User: The target is the disulphide bond corrector protein DsbC from Chitinophaga, possibly a single domain of it.

Target sequence: MKKISFTLMLLLTGLFTAFGHTATPAPQPIQWRYSAQKTGNGEAILRITATLADGWHLFALNNPANSPVRMAFTFLPDPDYRMEGNVSQPEPITRFEKLFGADISYFENEVVFQQKVRLTGKTATVKGNIEFTVCGPRQCLPPETIAFSIFIK

Starting binder: DPILDVGDDPELAEQFRAMVRLFYALMDLAAELESPRERERLRRFARDLHAAFMRYVARRRDQQ

Here is the predicted structure of the unmutated complex.
Amino acid sequence: MKKISFTLMLLLTGLFTAFGHTATPAPQPIQWRYSAQKTGNGEAILRITATLADGWHLFALNNPANSPVRMAFTFLPDPDYRMEGNVSQPEPITRFEKLFGADISYFENEVVFQQKVRLTGKTATVKGNIEFTVCGPRQCLPPETIAFSIFIK
Amino acid sequence: DPILDVGDDPELAEQFRAMVRLFYALMDLAAELESPRERERLRRFARDLHAAFMRYVARRRDQQ
């Protein structure tokens, strides 16, 4: 029992050393938050907020067709609601990027995407996916798809 | 500052764009697979390949 505990302590000490000098924690450069607000007359607005770590960029919606990255929202059909119009975004930063050989639109720090929804009843749960890509100054993460579920009460 | 610093290396930039196209092609192929296990295996392969390429980019950048 004591010998096993001492061996475990030595392994943990080695793990601390490895983390201190050779292993960098995986970056968590983006966090998503969701909210909804009823706006009257059977309508609501979904707000989908991305918060980015310093130096990280989220690619904007509808970059040119020759863009090598995808950014898209998908909303699952449901009889409790109907999407009205398209997802809106604020004015992105646009610049020529050597990496892409094109003008690329993106966001820094924080961005709020909005989607209008018409409700059939008093409440709804809107489910969907976000396909997105983020790049920092030293790496791009693989394109990622995440699911969301937004309750409108 | 640039989104990702690749220096003045147009070949590396083209390789990056090709890698991204390949990644999406693999993801599209995975979506056609009937087995959920095989689908996830192919998606993991695509992510691992992307990560390996990013390590290559980092090494190229650090050397010049």
């Amino acid at each position: 029992m004591k010998k096993i505990s001492f061996t475990l302590m030595l392994l943990l000490t080695g793990l601390f050393t490895a983390f201190g000098h050779t292993a960098t924690p995986a970056p968590q450069p983006i966090q998503w938050r969701y909210s909804a607000q009823k706006t009257g007359n059977g309508e609501a607005i979904l707000r989908i907020t991305a918060t980015l770590a310093d130096g990280w960029h989220l690619f904007a919606l509808n970059n040119p067709a020759n863009s090598p990255v995808r950014m898209a929202f998908t909303f699952l059909p449901d009889p409790d609601y109907r999407m009205e119009g398209n997802v809106s975004q604020p004015e992105p930063i646009t610049r020529f990027e050597k990496l892409f050989g094109a003008d690329i639109s993106y966001f820094e720090n924080e961005v709020v995407f909005q989607q209008k929804v018409r409700l059939t009843g008093k409440t709804a749960t809107v489910k969907g996916n976000i396909e997105f890509t983020v790049c920092g100054p030293r790496q791009c993460l693989p394109p990622e798809t995440i699911a969301f579920s937004i309750f409108i009460k | 500052d640039p989104i990702l610093d690749v220096g003045d290396d147009p070949e590396l930039a083209e390789q990056f764009r090709a890698m991204v196209r390949l990644f999406y092609a693999l993801m599209d192929l995975a979506a056609e697979l009937e087995s959920p296990r095989e689908r996830e295996r192919l998606r993991r392969f695509a992510r691992d390949l992307h990560a390996a390429f990013m390590r290559y980019v980092a090494r190229r950048r650090d050397q010049q």

Expert: All structures and outcomes here come from computed predictions, not from measurements.

User: The binder's loop residue Gly7 only grazes the target's Lys98. What does Gly7→Leu do?

Expert: It ranks worse. Leu7 finds no lasting target contact, and the loop may need glycine's flexibility.

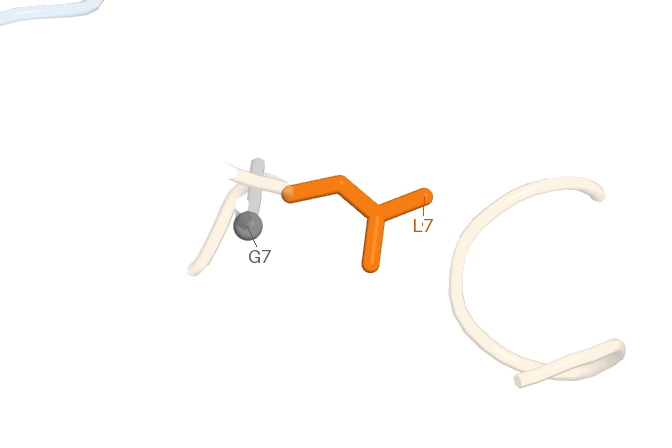
Gly7→Leu, with the old side chain gray and the new one orange; target residues, blue in close-ups, are too distant to appear. Each close-up shows one of several predicted models, with close polar atoms joined by dashes; the description keeps to bonds found in a majority of the models.

User: Binder Leu4, in the same loop, rests against the target's Leu99, Arg138, Gln139 and Cys140, while Val20 in helix 1 meets target Pro68. How about Leu4→Pro with Val20→Glu?

Expert: Predicted binding is far weaker, with no reliable placement of the binder. Proline constrains the backbone and glutamate brings charge to a nonpolar contact, so either could be responsible.

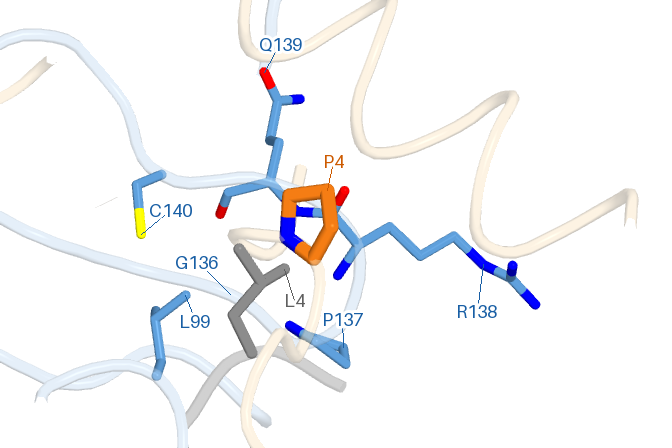
Leu4→Pro, overlaid on the parent's pose near target Leu99, Arg138, Gln139 and Cys140.

User: And Leu4→Ser alone, at that same patch?

Expert: The predicted loss is large, and again the binder has no dependable pose. Small, polar serine probably cannot replace leucine's hydrophobic packing.

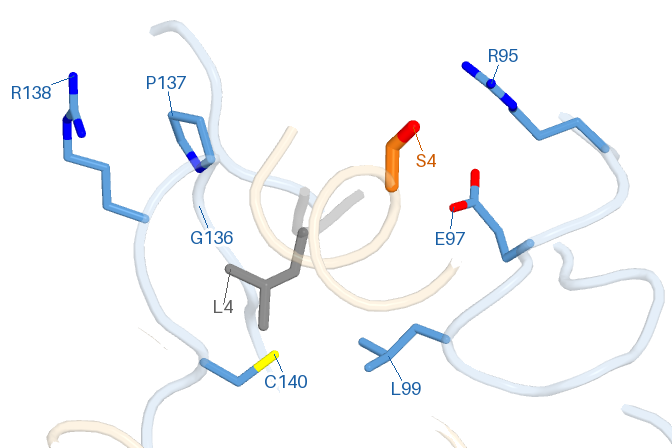
Leu4→Ser, overlaid on the parent's pose near target Leu99, Arg138 and Cys140.

User: Ala13 in binder helix 1 touches target Leu99. What comes of Ala13→His?

Expert: The ranking is about the same, so the parent sequence stays. His13 reaches target Lys98 as well as Leu99, but binder Phe23 loses target Pro142, which may offset that.

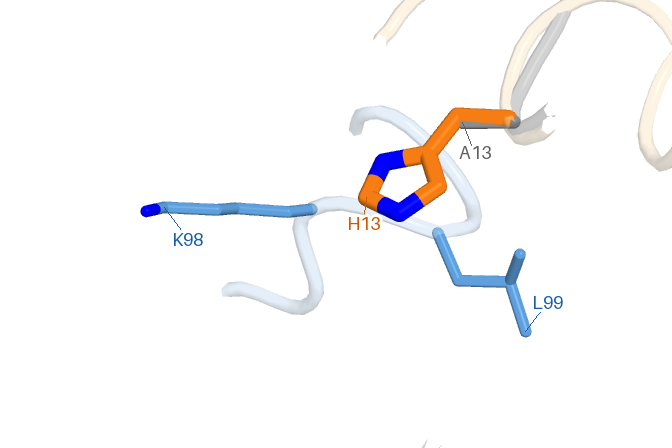
Ala13→His beside target Lys98 and Leu99.

User: Ala51 in binder helix 2 has no stable target contact. How does Ala51→Arg fare?

Expert: It is predicted to bind better and becomes the parent sequence. Arg51 lies against target Pro142, and binder Ile3 picks up target Phe100. Arginine's long hydrocarbon stem plausibly covers a proline ring that alanine cannot reach.

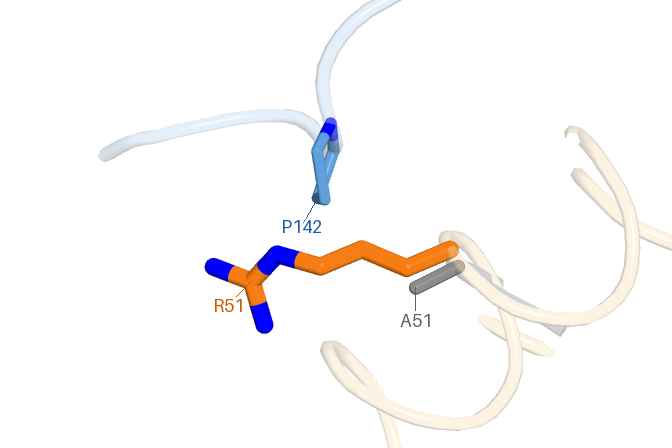
Ala51→Arg beside target Pro142.

User: What about Ala13→His together with Val20→Met, where the old residues touch target Leu99 and Pro68, respectively?

Expert: This is a predicted gain, and both changes join the parent sequence. His13 adds target Lys98, while Met20 spans target Pro68 and Pro143. Binder Arg17 also gains target Gly101. Since His13 was neutral earlier, methionine's longer nonpolar reach is a plausible cause, though Met20 has not been tried alone.

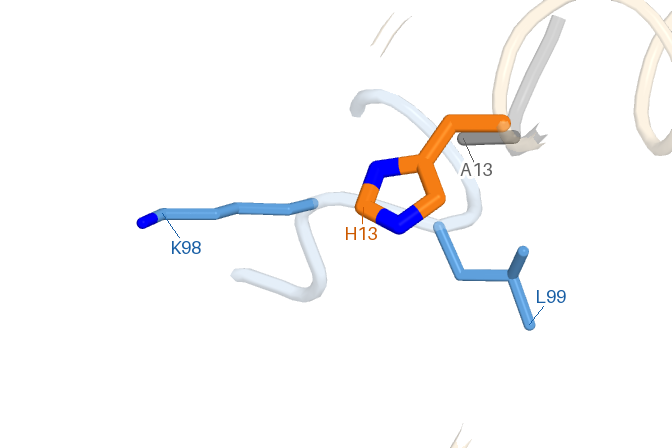
Ala13→His near target Lys98 and Leu99.

User: Tyr24 in binder helix 1 contacts the target's Val69, Arg70 and Pro143, and hydrogen-bonds to Thr133 and the Arg70 backbone. What happens with Tyr24→Arg?

Expert: The predicted effect is neutral, and Tyr24 stays. Arg24 touches target Pro68 and forms a salt bridge with Glu131, but sits near the likewise positive Arg70. The bridge may compensate for that repulsion and for tyrosine's lost contacts.

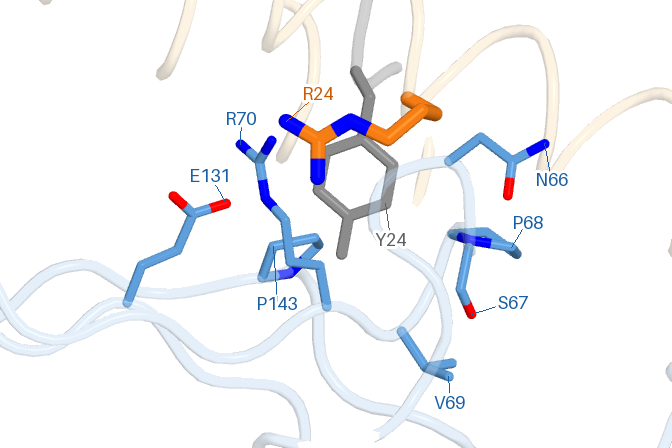
Tyr24→Arg among target Pro68, Val69, Arg70, Glu131 and Pro143.

User: The binder's loop residue Pro2 brushes target Arg95, and Phe16 in helix 1 nestles against target Leu99, Phe100 and Cys140. What of Pro2→Ala with Phe16→Leu?

Expert: The variant ranks worse. Ala2 only skims the target's His57, Arg95 and Glu97, and Leu16 keeps just Leu99. Leucine may be too small for this hydrophobic patch, although losing proline's rigidity could also matter.

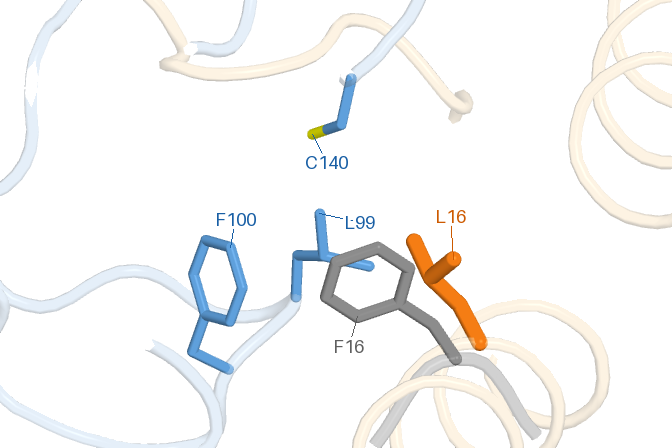
Phe16→Leu with target Leu99, Phe100 and Cys140.

User: Ile3 in the binder's loop sits among the target's His57, Phe59, Glu97, Phe100, Ile104, Tyr106 and Cys135. How does Ile3→Leu do alongside Phe16→Tyr?

Expert: Predicted binding is weaker. Leu3 makes a backbone hydrogen bond to target Glu97 but loses Phe100 and Cys135, while Tyr16 loses Cys140. Both sites may be sensitive to shape, but the two effects cannot be separated.

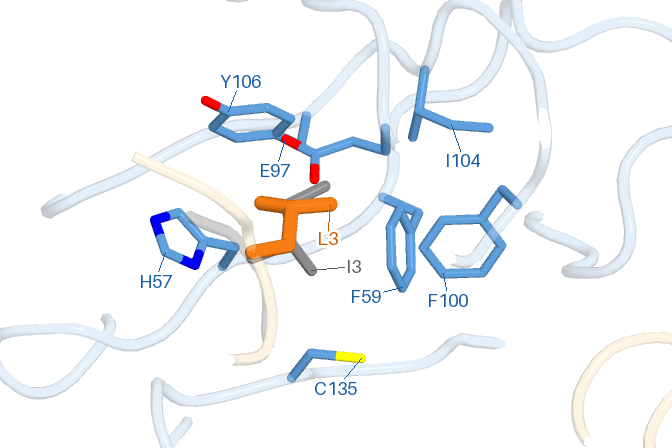
Ile3→Leu surrounded by target His57, Phe59, Phe100, Ile104, Tyr106 and Cys135.

User: Asp28 in binder helix 1 forms a salt bridge with target Arg70, and Arg47 in helix 2 leans on target Pro142. What follows from Asp28→Pro with Arg47→Leu?

Expert: The predicted effect is strongly negative. Leu47 still meets target Pro142, but Pro28 has no persistent contact. Proline removes the salt bridge and may distort the helix, making it the likelier, though unproven, cause.

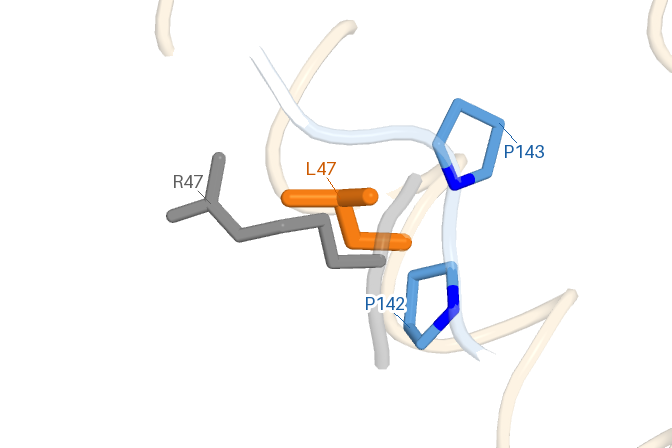
Arg47→Leu near target Pro142 and Pro143.

User: Suppose Ile3→Glu, in the aromatic pocket, is paired with Arg47→Ala, beside target Pro142?

Expert: That is predicted to bind worse, and the pose shifts. Ala47 retains target Pro142, but Glu3 leaves the pocket and only grazes Pro137. Binder Asp1 and Asp8 lose their links to target Arg95 and Lys98. A charge probably suits this largely hydrophobic pocket poorly, though Ala47 may contribute.

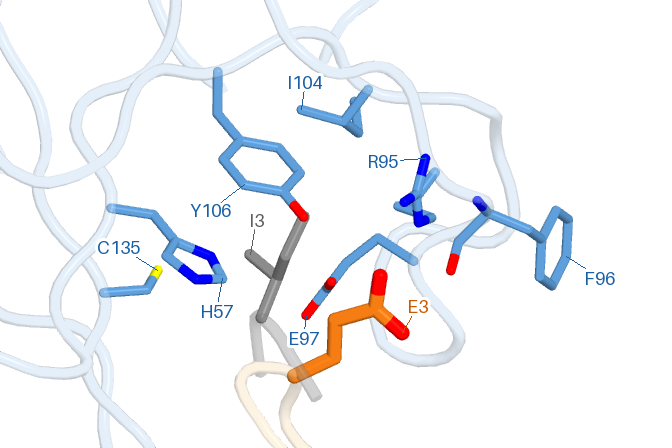
Ile3→Glu with target His57, Glu97, Ile104, Tyr106 and Cys135.

User: What does Phe16→Met do alone, at the target's Leu99, Phe100 and Cys140 patch?

Expert: It gives a predicted loss. Met16 holds target Leu99 and Cys140 but misses Phe100. Leucine and tyrosine also cover only part of the patch, suggesting that phenylalanine's plain aromatic ring fits it best.

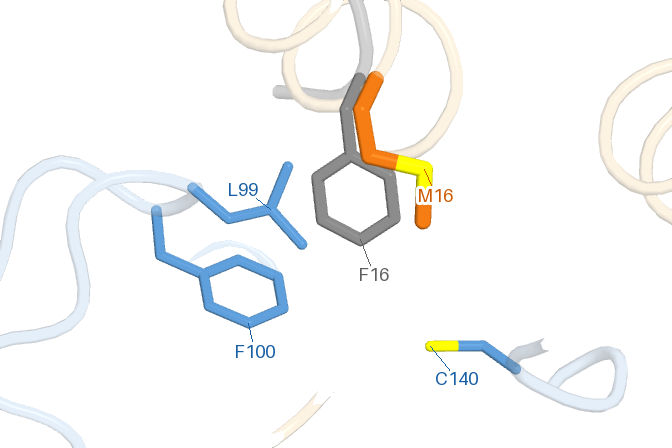
Phe16→Met beside target Leu99, Phe100 and Cys140.

User: Binder Leu4 lies between the target's Leu99 and its loop around Gln139, and Arg51 lies on target Pro142. How about Leu4→Glu with Arg51→Glu?

Expert: This pair ranks worse. Glu51 still reaches target Pro142, whereas Glu4 abandons leucine's contacts and just brushes Pro137. That fits a need for hydrophobic packing at position 4, though the charge reversal at 51 may also matter.

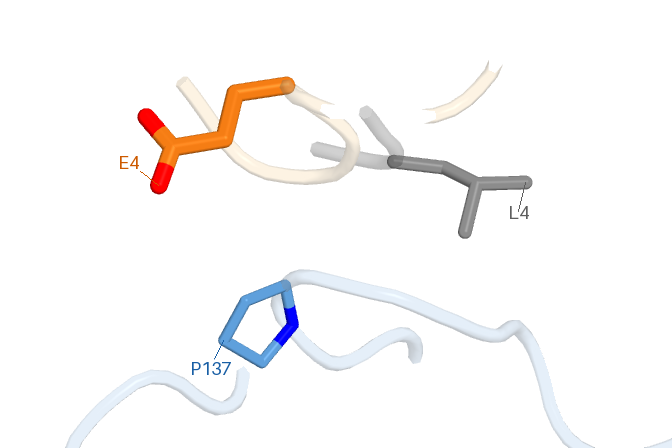
Leu4→Glu near target Pro137, with the old binder overlaid on the new pose.

User: Phe23 in binder helix 1 touches target Pro143. What is the effect of Phe23→Val?

Expert: Predicted binding is stronger, and Val23 enters the parent sequence. It keeps target Pro143, while binder Arg21 and His50 gain hydrogen bonds to the backbones of target Asn66 and Cys140, respectively. Some packing by binder Ile3, Leu4 and Arg61 is lost. The smaller side chain may let the helices settle more favorably, but its own contact does not explain the gain.

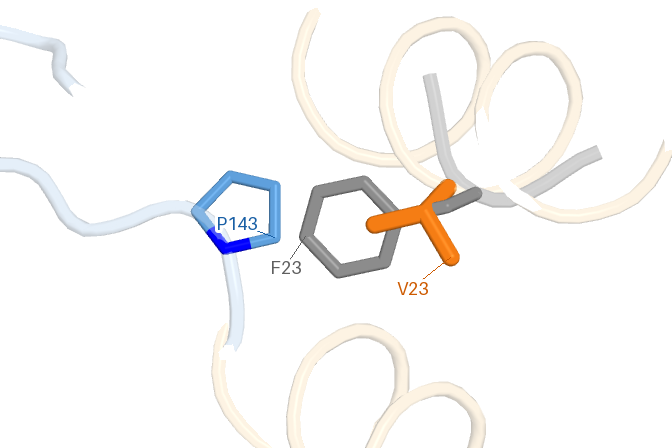
Phe23→Val next to target Pro143.

User: And Arg51→Pro, where the binder's arginine covers target Pro142?

Expert: The predicted loss is large. Pro51 makes no steady contact, and binder Asp8 loses its salt bridge to target Lys98. Alanine also lacked a contact here, so proline probably does further harm by disrupting helix 2.

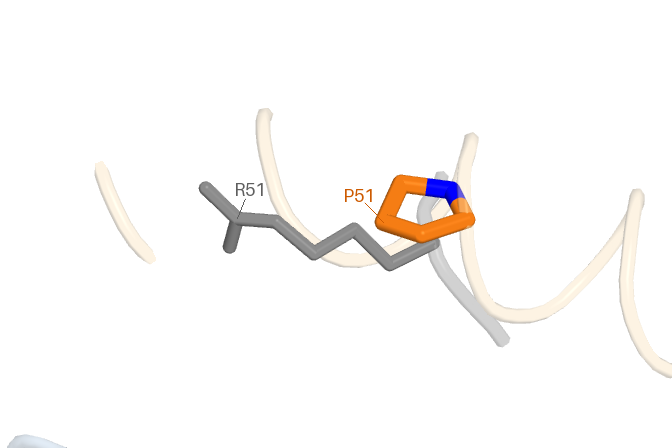
Arg51→Pro, with no target residue near enough to be drawn.

User: Binder His13 touches target Lys98 and Leu99, and Arg51 touches target Pro142. What about His13→Trp with Arg51→Thr?

Expert: The predicted effect is negative. Trp13 keeps the same partners, but Thr51 hardly reaches target Pro142. Binder His50 loses its hydrogen bonds to the target backbone, and Asp8 its salt bridge. Threonine may be too short, although tryptophan's bulk could share the blame.

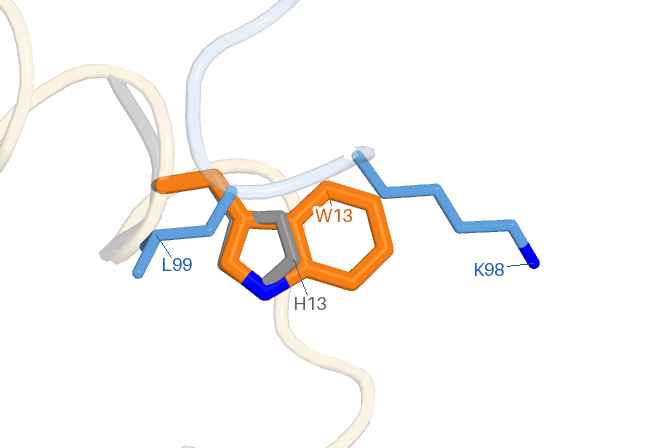
His13→Trp beside target Lys98 and Leu99.

User: Binder Ile3 fills its pocket and hydrogen-bonds through its backbone to target Glu97, while Arg43 in helix 2 touches target Thr145. How do Ile3→Gln and Arg43→Tyr fare together?

Expert: They are predicted to bind far worse, leaving no trustworthy pose to inspect. Polar glutamine probably suits the pocket poorly, consistent with the Glu3 variant, but Tyr43's part is unknown.

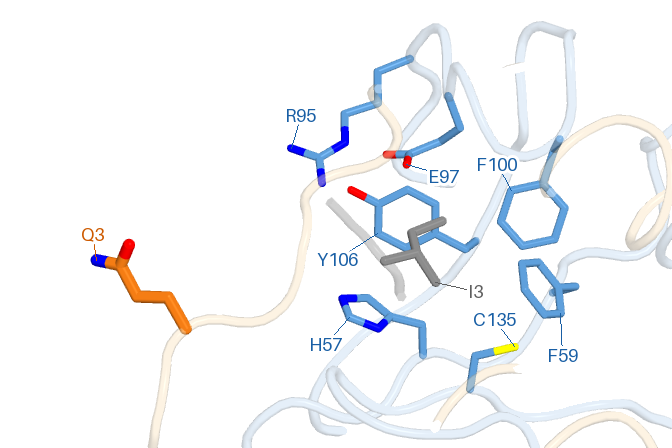
Ile3→Gln, overlaid on the parent's pose among target His57, Phe59, Glu97, Phe100 and Tyr106.

User: Which design comes out best overall?

Expert: The one carrying Ala13→His, Val20→Met, Phe23→Val and Ala51→Arg. It ranks far better than the start, and its interface is predicted with confidence.

Final binder: DPILDVGDDPELHEQFRAMMRLVYALMDLAAELESPRERERLRRFARDLHRAFMRYVARRRDQQ

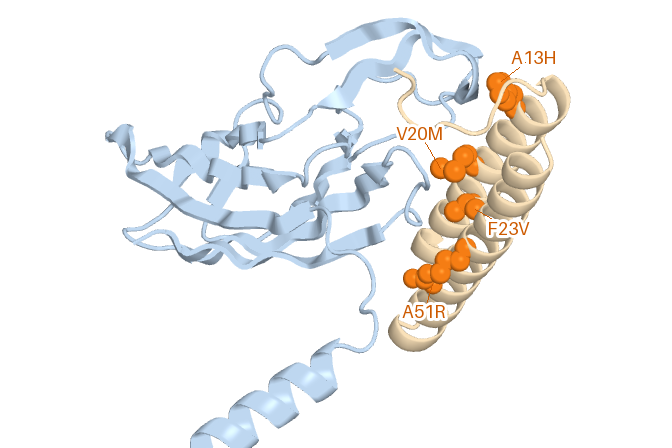
The whole final complex, with the target pale blue, the binder pale orange and the changed side chains as orange spheres.

User: What does this target want from a binder?

Expert: The predictions favor hydrophobic anchors in the binder's opening loop and helix 1. Ile3 fills the pocket around target Phe59, Ile104 and Tyr106, Leu4 bridges target Leu99 and the loop around Gln139, and Phe16 covers target Leu99, Phe100 and Cys140. Every variant replacing one of them ranks worse, though only positions 4 and 16 are tested singly.

Near the target's prolines, the predictions favor binder Met20 against Pro68, the compact Val23 against Pro143 and the long Arg51 against Pro142. Binder position 13 accepts alanine or histidine, and position 24 tyrosine or arginine. Around these sit salt bridges from binder Asp8 and Asp28 to target Lys98 and Arg70, and hydrogen bonds from binder Arg17, Arg21 and His50 to the target backbone, whose individual worth is untested.

The predictions argue against polar or charged side chains at binder positions 3 and 4, leucine in place of Gly7, and proline within the helices.